Mutating a nanobody against a ChrR-like cupin

The target was a ChrR-like cupin domain-containing protein from Streptosporangiales. The site lay across several of its strands and the neighbouring loops, where aromatic side chains sat alongside charged ones.

Target sequence: MITHMPRDLEWHPYTIPGSAPQVELARLRANRETGSFLALVRFPAGWARPGSGHYRCGEEFTVLEGELQVSGVTYRAGDAAWIPAGRERHDSRSDAGAMALAWFSGPAEWVPAPG

Starting nanobody: DVQLVESGGGLVQPGGSLRLSCAASGFTFSNFGMGWFRQAPGKEREFIGAISPSGGTTYYAVSEKGRFTISRDNSKNTLYLQMNSLRPEDTAVYYCAAGLFSQSNIRDGGWIDYWGQGTLVTVSS

Predicted complex (target, then binder):
């Protein structure tokens, strides 16, 4: 059994590819065989990844606090999304900041759209 | 049993070139971002550059600017560092590193899951 208590986690700066500023990330689990991982992410106010692109793996996230906008959809506390590998998204941002639980089915390698 | 083994180090004259290799085993190489670091005697470890798991994106420290090229061959589980126009200031132990994150997060030694043992490069006349 593995227990995660936010007050006990080690938070570190992390650059989400194509975005600014850095978030803070606490890695809860990682699978070195698949590259998958589960993490808590703190988005600072004003965080953005402008433009379009996709990850080479799937992502599932649940917003725990604040707001996160992806492809024109606003996700608030309790809202979740599953985005399959290769599925294009655009204009991710968190104007007021957010915290989310995120799972990636493999390495979170971002591929920006051409042009 | 995870191993990262650097090779290709040695003595080279100023202005010369050298290619380092890092052979990886014991993990799924294509799922890891890879990076190169170096440490000169009496100095802190310095980031050189990183490459994404697919090899599609590279990131270099501003200080190396254009002399070094990072590449990888996922079919051979090998990371490479091509070093050109070498200077005495490039003398150091060179290390490869692996992490599950993008190349930009490897920069400060954070988010590194594995380190190699290092290979010595000496640049002198």
């Amino acid at each position: 059994m593995i227990t995660h208590m936010p007050r006990d986690l080690e938070w570190h700066p992390y650059t989400i590819p194509g975005s600014a500023p850095q978030v803070e990330l606490a890695r809860l689990r990682a699978n070195r065989e698949t590259g998958s991982f589960l993490a808590l992410v703190r988005f600072p106010a004003g965080w953005a990844r402008p433009g379009s692109g996709h990850y080479r793996c799937g992502e599932e996230f649940t917003v725990l606090e604040g707001e996160l906008q992806v492809s024109g959809v606003t996700y608030r506390a309790g809202d979740a999304a599953w985005i399959p590998a290769g599925r294009e998204r655009h204009d991710s941002r968190s104007d007021a900041g957010a915290m989310a639980l995120a799972w990636f089915s493999g390495p979170a390698e971002w591929v920006p759209a051409p042009g | 049993d995870v191993q990262l083994v650097e090779s290709g180090g040695g003595l080279v004259q100023p202005g010369g070139s050298l290619r380092l290799s890092c052979a990886a085993s014991g993990f799924t190489f294509s799922n890891f971002g890879m990076g190169w670091f170096r440490q000169a005697p009496g100095k802190e470890r310095e980031f050189i550059g990183a490459i994404s798991p697919s090899g599609g994106t590279t990131y270099y420290a501003v200080s190396e600017k254009g002399r070094f090229t990072i590449s990888r061959d996922n079919s051979k589980n090998t990371l490479y560092l091509q070093m050109n126009s070498l200077r005495p200031e490039d003398t150091a132990v060179y290390y490869c590193a692996a992490g599950l994150f993008s190349q930009s997060n490897i920069r400060d030694g954070g988010w590194i899951d594995y380190w190699g043992q290092g290979t010595l490069v000496t640049v002198s006349s």

All structures and outcomes here were computed rather than measured, with each mutation judged from a predicted complex. Residues are numbered sequentially along each chain, not by an antibody scheme.

In the starting model, the nanobody's CDR1 loop lay against target residues R32 to G35 and P107, while CDR2 met P107 and E109. CDR3 covered the target's H12 to T15, L25, R27 and R32. Each mutant was made from the running best, initially this design, and compared with it.

Mutating T to A at position 28, in CDR1, left computed binding about the same. Threonine had hydrogen-bonded to the backbone of target E33, whereas alanine only grazed R32 and E33. That bond apparently contributed little, and the mutation was not kept.

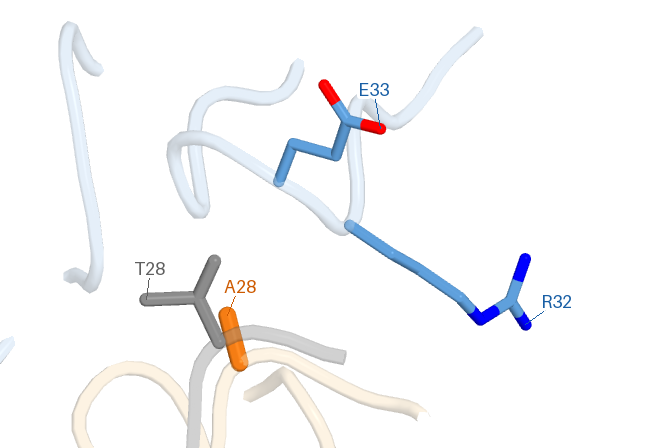
T to A at position 28 near target R32 and E33, with the old side chain gray, the new one orange and target residues blue. These views use one predicted model apiece and draw its polar contacts as dashes; the description keeps to bonds found in a majority of the models.

With N to L at position 105, in CDR3, computed binding went down. Asparagine had rested against target Y14 and T15 and hydrogen-bonded to the T15 backbone. The mutant could not be placed reliably, possibly because leucine, though similar in size, has no polar side-chain group to make that bond.

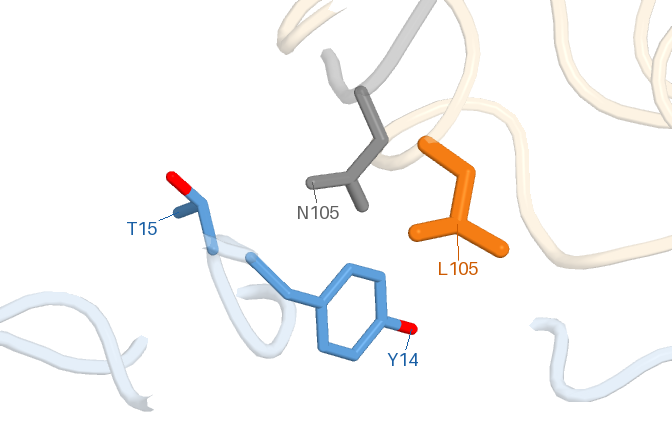
N to L at position 105, beside target Y14 and T15.

Changing F to W at position 101, in CDR3, sent computed binding sharply down. Phenylalanine had packed against target Y14 and R27, and tryptophan gave no dependable pose. Its larger double ring may not have fitted the same space.

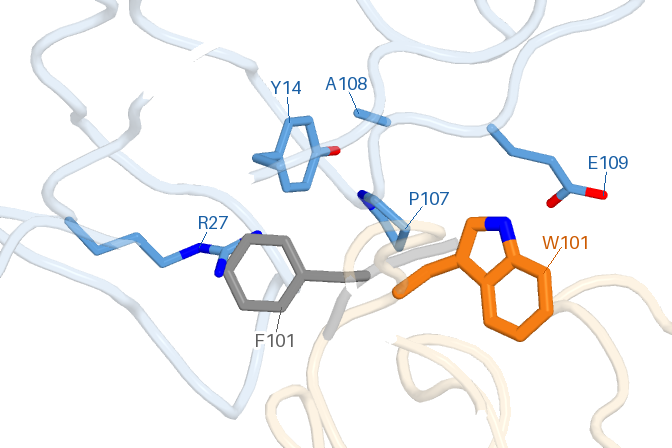
F to W at position 101, with target Y14, R27 and P107 to E109.

After the mutation of N to Q at position 105, computed binding went far down. The model no longer settled on a clear arrangement. Glutamine retains the amide but carries it one carbon farther out, which suggests that the bond to the target T15 backbone depended on reach as well as polarity.

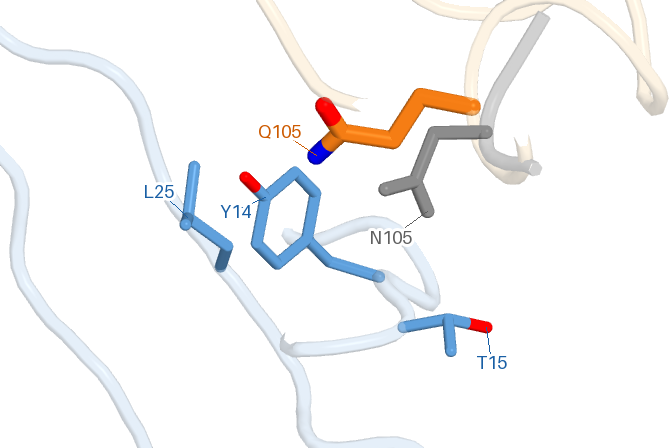
N to Q at position 105, laid onto the earlier pose, with target Y14, T15 and L25.

A mutant with T to Y at position 28 showed essentially unchanged computed binding. Tyrosine leaned on target E33 in place of threonine's hydrogen bond to the backbone. The exchange seemed an even one, and the starting design remained the running best.

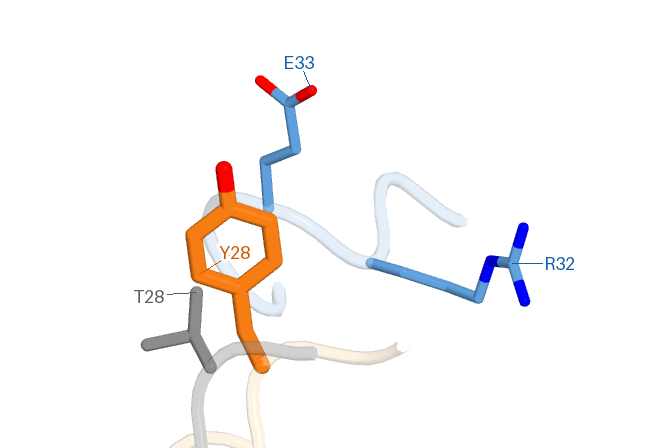
T to Y at position 28, beside target R32 and E33.

Mutating S to E at position 54, in CDR2, drove computed binding steeply down. Serine had hydrogen-bonded to target E109 through both its backbone and its hydroxyl. The mutant's pose was uncertain, but placing one negative carboxylate beside another would be expected to cause repulsion.

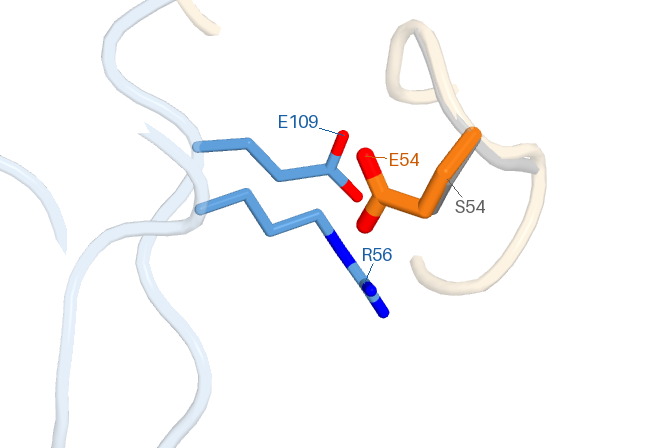
S to E at position 54, laid onto the earlier pose, with target R56 and E109.

With D to E at position 113, in CDR3, computed binding went down by a wide margin. Aspartate had formed a salt bridge with target R27, and glutamate yielded no trustworthy complex. Since the charge was preserved, the extra length probably disturbed the geometry of the pair.

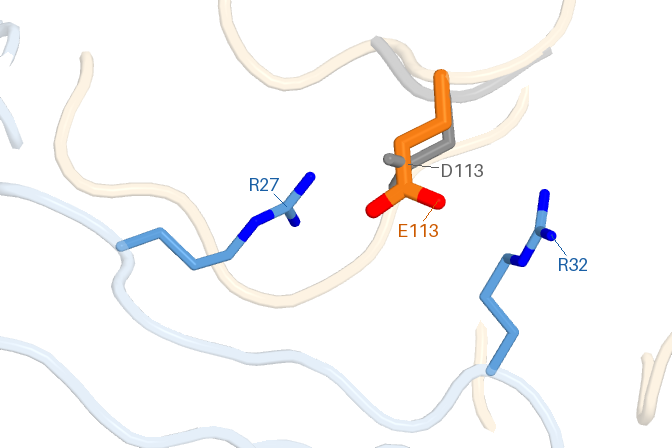
D to E at position 113, laid onto the earlier pose, with target R27 and R32.

On changing T to P at position 28, computed binding went up. Proline gave up the bond to the target E33 backbone but packed against both R32 and E33, and binder N31 gained a hydrogen bond to the target R32 backbone. Alanine and tyrosine had brought no gain, so proline's rigid ring may have helped by holding CDR1 in a suitable shape. This mutant became the running best.

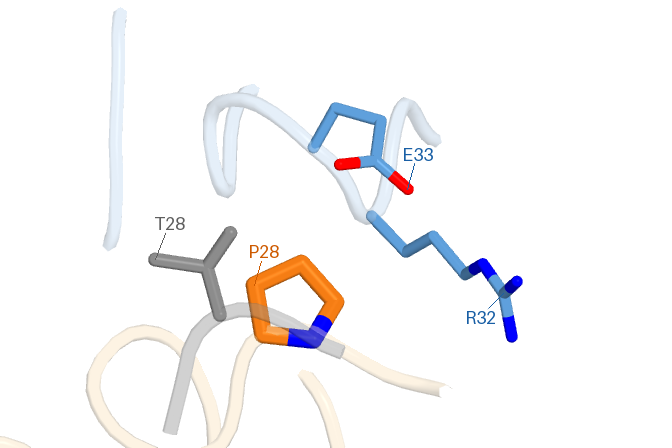
T to P at position 28, beside target R32 and E33.

The mutation of G to L at position 110, in CDR3, made no real difference to computed binding. Glycine had only brushed target H12, and leucine made similarly faint contact with H12 and P13. There seemed to be room for a side chain, but this one added little and was not carried forward.

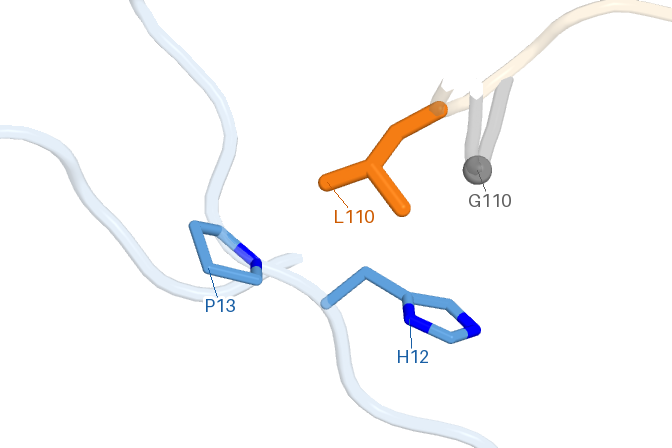
G to L at position 110, near target H12 and P13.

Changing L to V at position 100, in CDR3, brought computed binding far down. Leucine had lain against target R32, while the valine mutant had no well-defined pose. Valine is shorter and branches nearer the backbone, so it may have failed to reach the arginine's aliphatic stem.

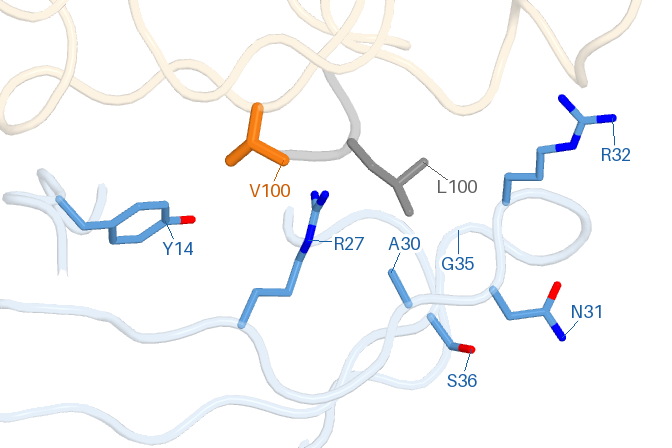
L to V at position 100, laid onto the earlier pose, with target residues including R27, A30 and R32.

For N to Y at position 31, in CDR1, computed binding went sharply down. Asparagine had hydrogen-bonded to the backbone of target R32 and E33 and touched G35 and P107. Tyrosine's contacts could not be established, but a bulky ring would be unlikely to reproduce a small amide's close fit to that loop.

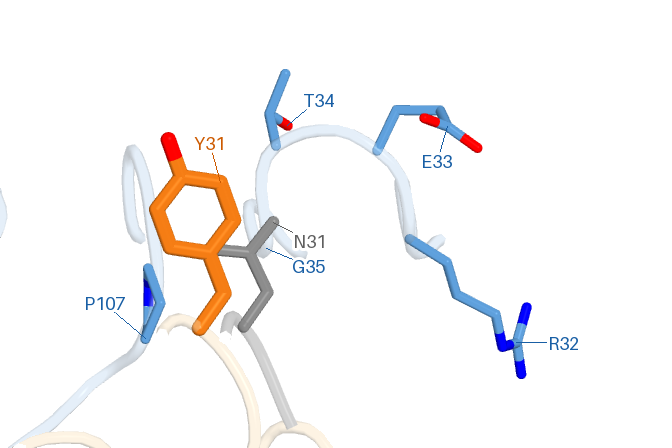
N to Y at position 31, with target R32 to G35 and P107.

When N to L at position 105 was tried again, now alongside binder P28, computed binding went down. Leucine kept no consistent contact with the target. Binder S104 took over the packing against target Y14 and the bond to the T15 backbone, while binder W111 lost its contact with Y14 and its bond to the target P13 backbone. The asparagine therefore seemed to help position other parts of CDR3.

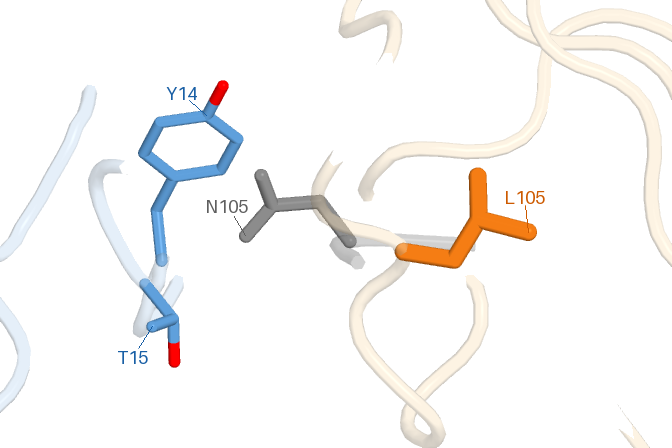
N to L at position 105, with target Y14 and T15.

Mutating F to Q at position 32, in CDR1, took computed binding a long way down. The phenyl ring had rested on target R32, and with glutamine the complex was poorly defined. A flexible polar chain was probably a weak substitute for a flat surface against the arginine.

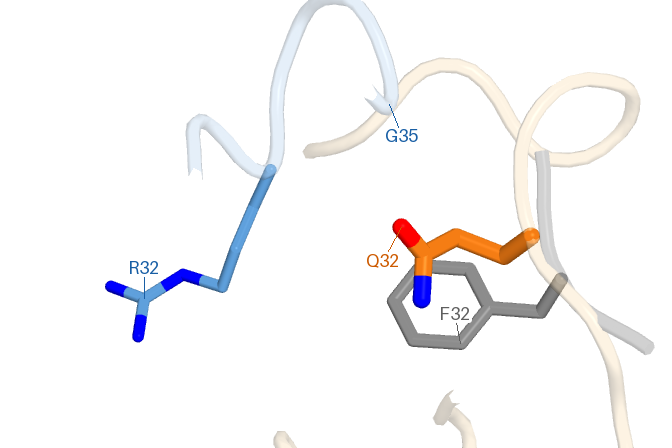
F to Q at binder position 32, beside target R32 and G35.

With W to S at position 111, in CDR3, computed binding went steeply down. Tryptophan had spanned target H12, Y14 and L25 and hydrogen-bonded to the P13 backbone. No reliable pose emerged for serine, which was presumably much too small to cover this patch.

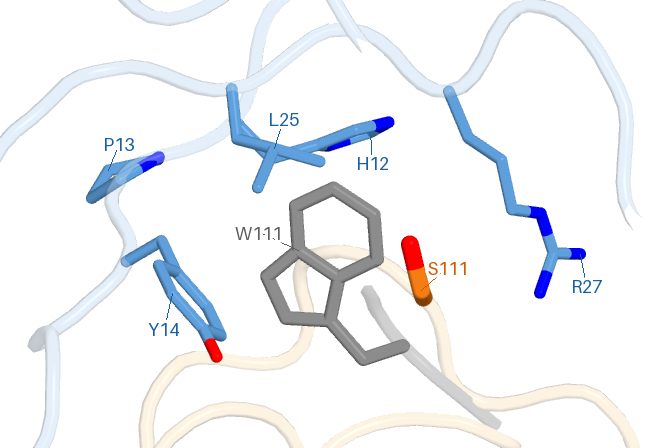
W to S at position 111, with target H12, P13, Y14, L25 and R27.

In the mutant with L to Y at position 100, computed binding went far down. Leucine's contact with target R32 gave way to an uncertain pose. As both smaller valine and larger tyrosine fared badly, the position appeared to depend on leucine's particular shape.

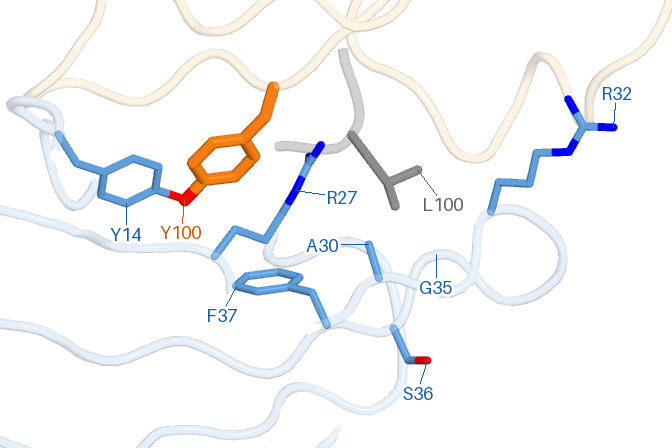
L to Y at position 100, laid onto the earlier pose, with target residues including R27, R32 and F37.

Changing F to W at position 32 moved computed binding down. Tryptophan kept the packing against target R32 and added a hydrogen bond to its backbone. However, binder N31 lost its own bond to that backbone and traded contact with target G35 for T34. The larger ring seemed to gain its bond at a neighbour's expense.

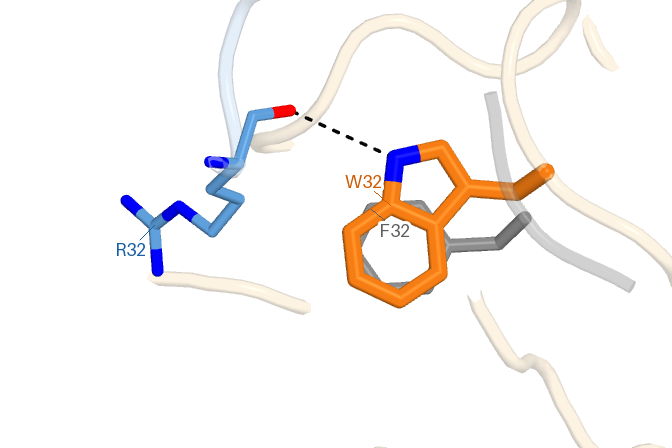
F to W at binder position 32, beside target R32.

After the mutation of G to Y at position 110, computed binding went up. Tyrosine packed against target H12, which glycine and leucine had scarcely reached. A flat aromatic ring plausibly suited the histidine better than a branched aliphatic chain did. This mutant, still carrying P28, became the running best.

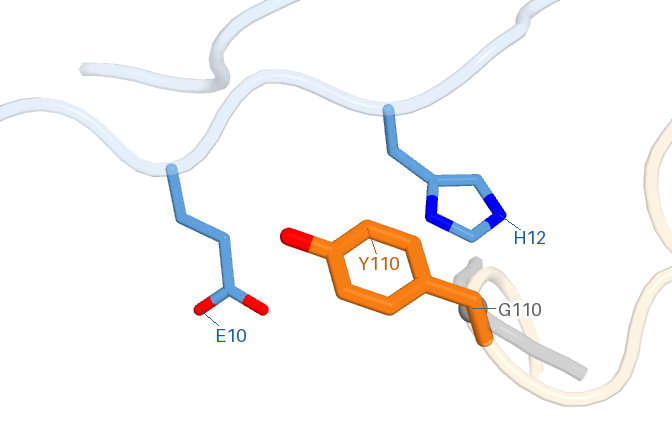
G to Y at position 110, near target E10 and H12.

Mutating S to P at position 102, in CDR3, sent computed binding down. Both residues made only glancing contact with target Y14, and binder P53 gained a contact with target E109. The contacts did not explain the loss, although proline may have restricted the loop's backbone unfavorably.

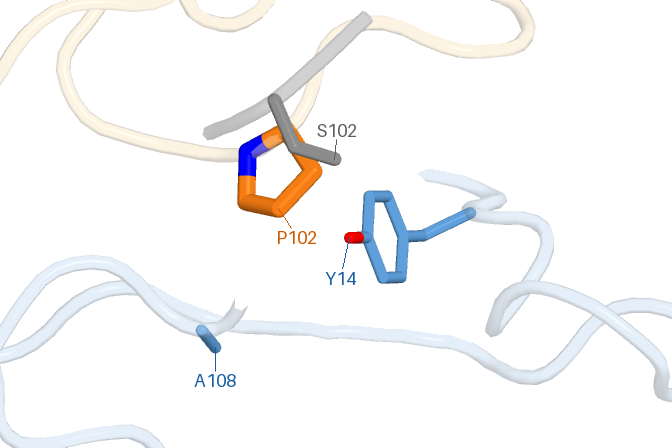
S to P at position 102, near target Y14 and A108.

The best design overall combined T to P at position 28 with G to Y at position 110. Its computed binding was far above that of the start, and its interface was predicted with moderate confidence.

Final nanobody: DVQLVESGGGLVQPGGSLRLSCAASGFPFSNFGMGWFRQAPGKEREFIGAISPSGGTTYYAVSEKGRFTISRDNSKNTLYLQMNSLRPEDTAVYYCAAGLFSQSNIRDGYWIDYWGQGTLVTVSS

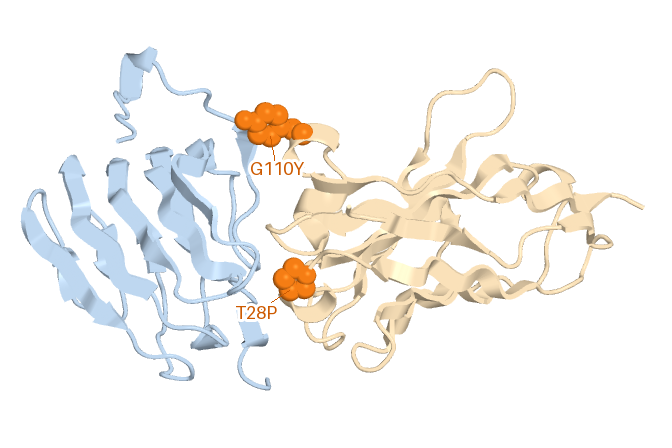
The final complex, with the target pale blue, the binder pale orange and the side chains changed at positions 28 and 110 as orange spheres.

Along the target's strands, the predictions favored aromatic side chains from CDR3: Y110 against target H12, W111 across H12, Y14 and L25, and F101 against Y14, R27 and F37. Around target R32 and E33, they favored close packing from binder P28, F32 and L100. Short polar side chains completed the interface, with binder N31 and N105 bonding to the target backbone, S52 and S54 bonding to target E109, and D113 pairing with target R27.

The predictions argued against lengthening the polar residues at binder positions 31, 105 and 113, making position 105 hydrophobic, or placing an acid opposite target E109. They also disfavored the changes in size or shape tried at positions 32, 100, 101 and 111, and proline at 102. The gains in computed binding came at positions 28 and 110, where the original residues were lightly engaged and a ring could add packing while the main contacts stayed in place.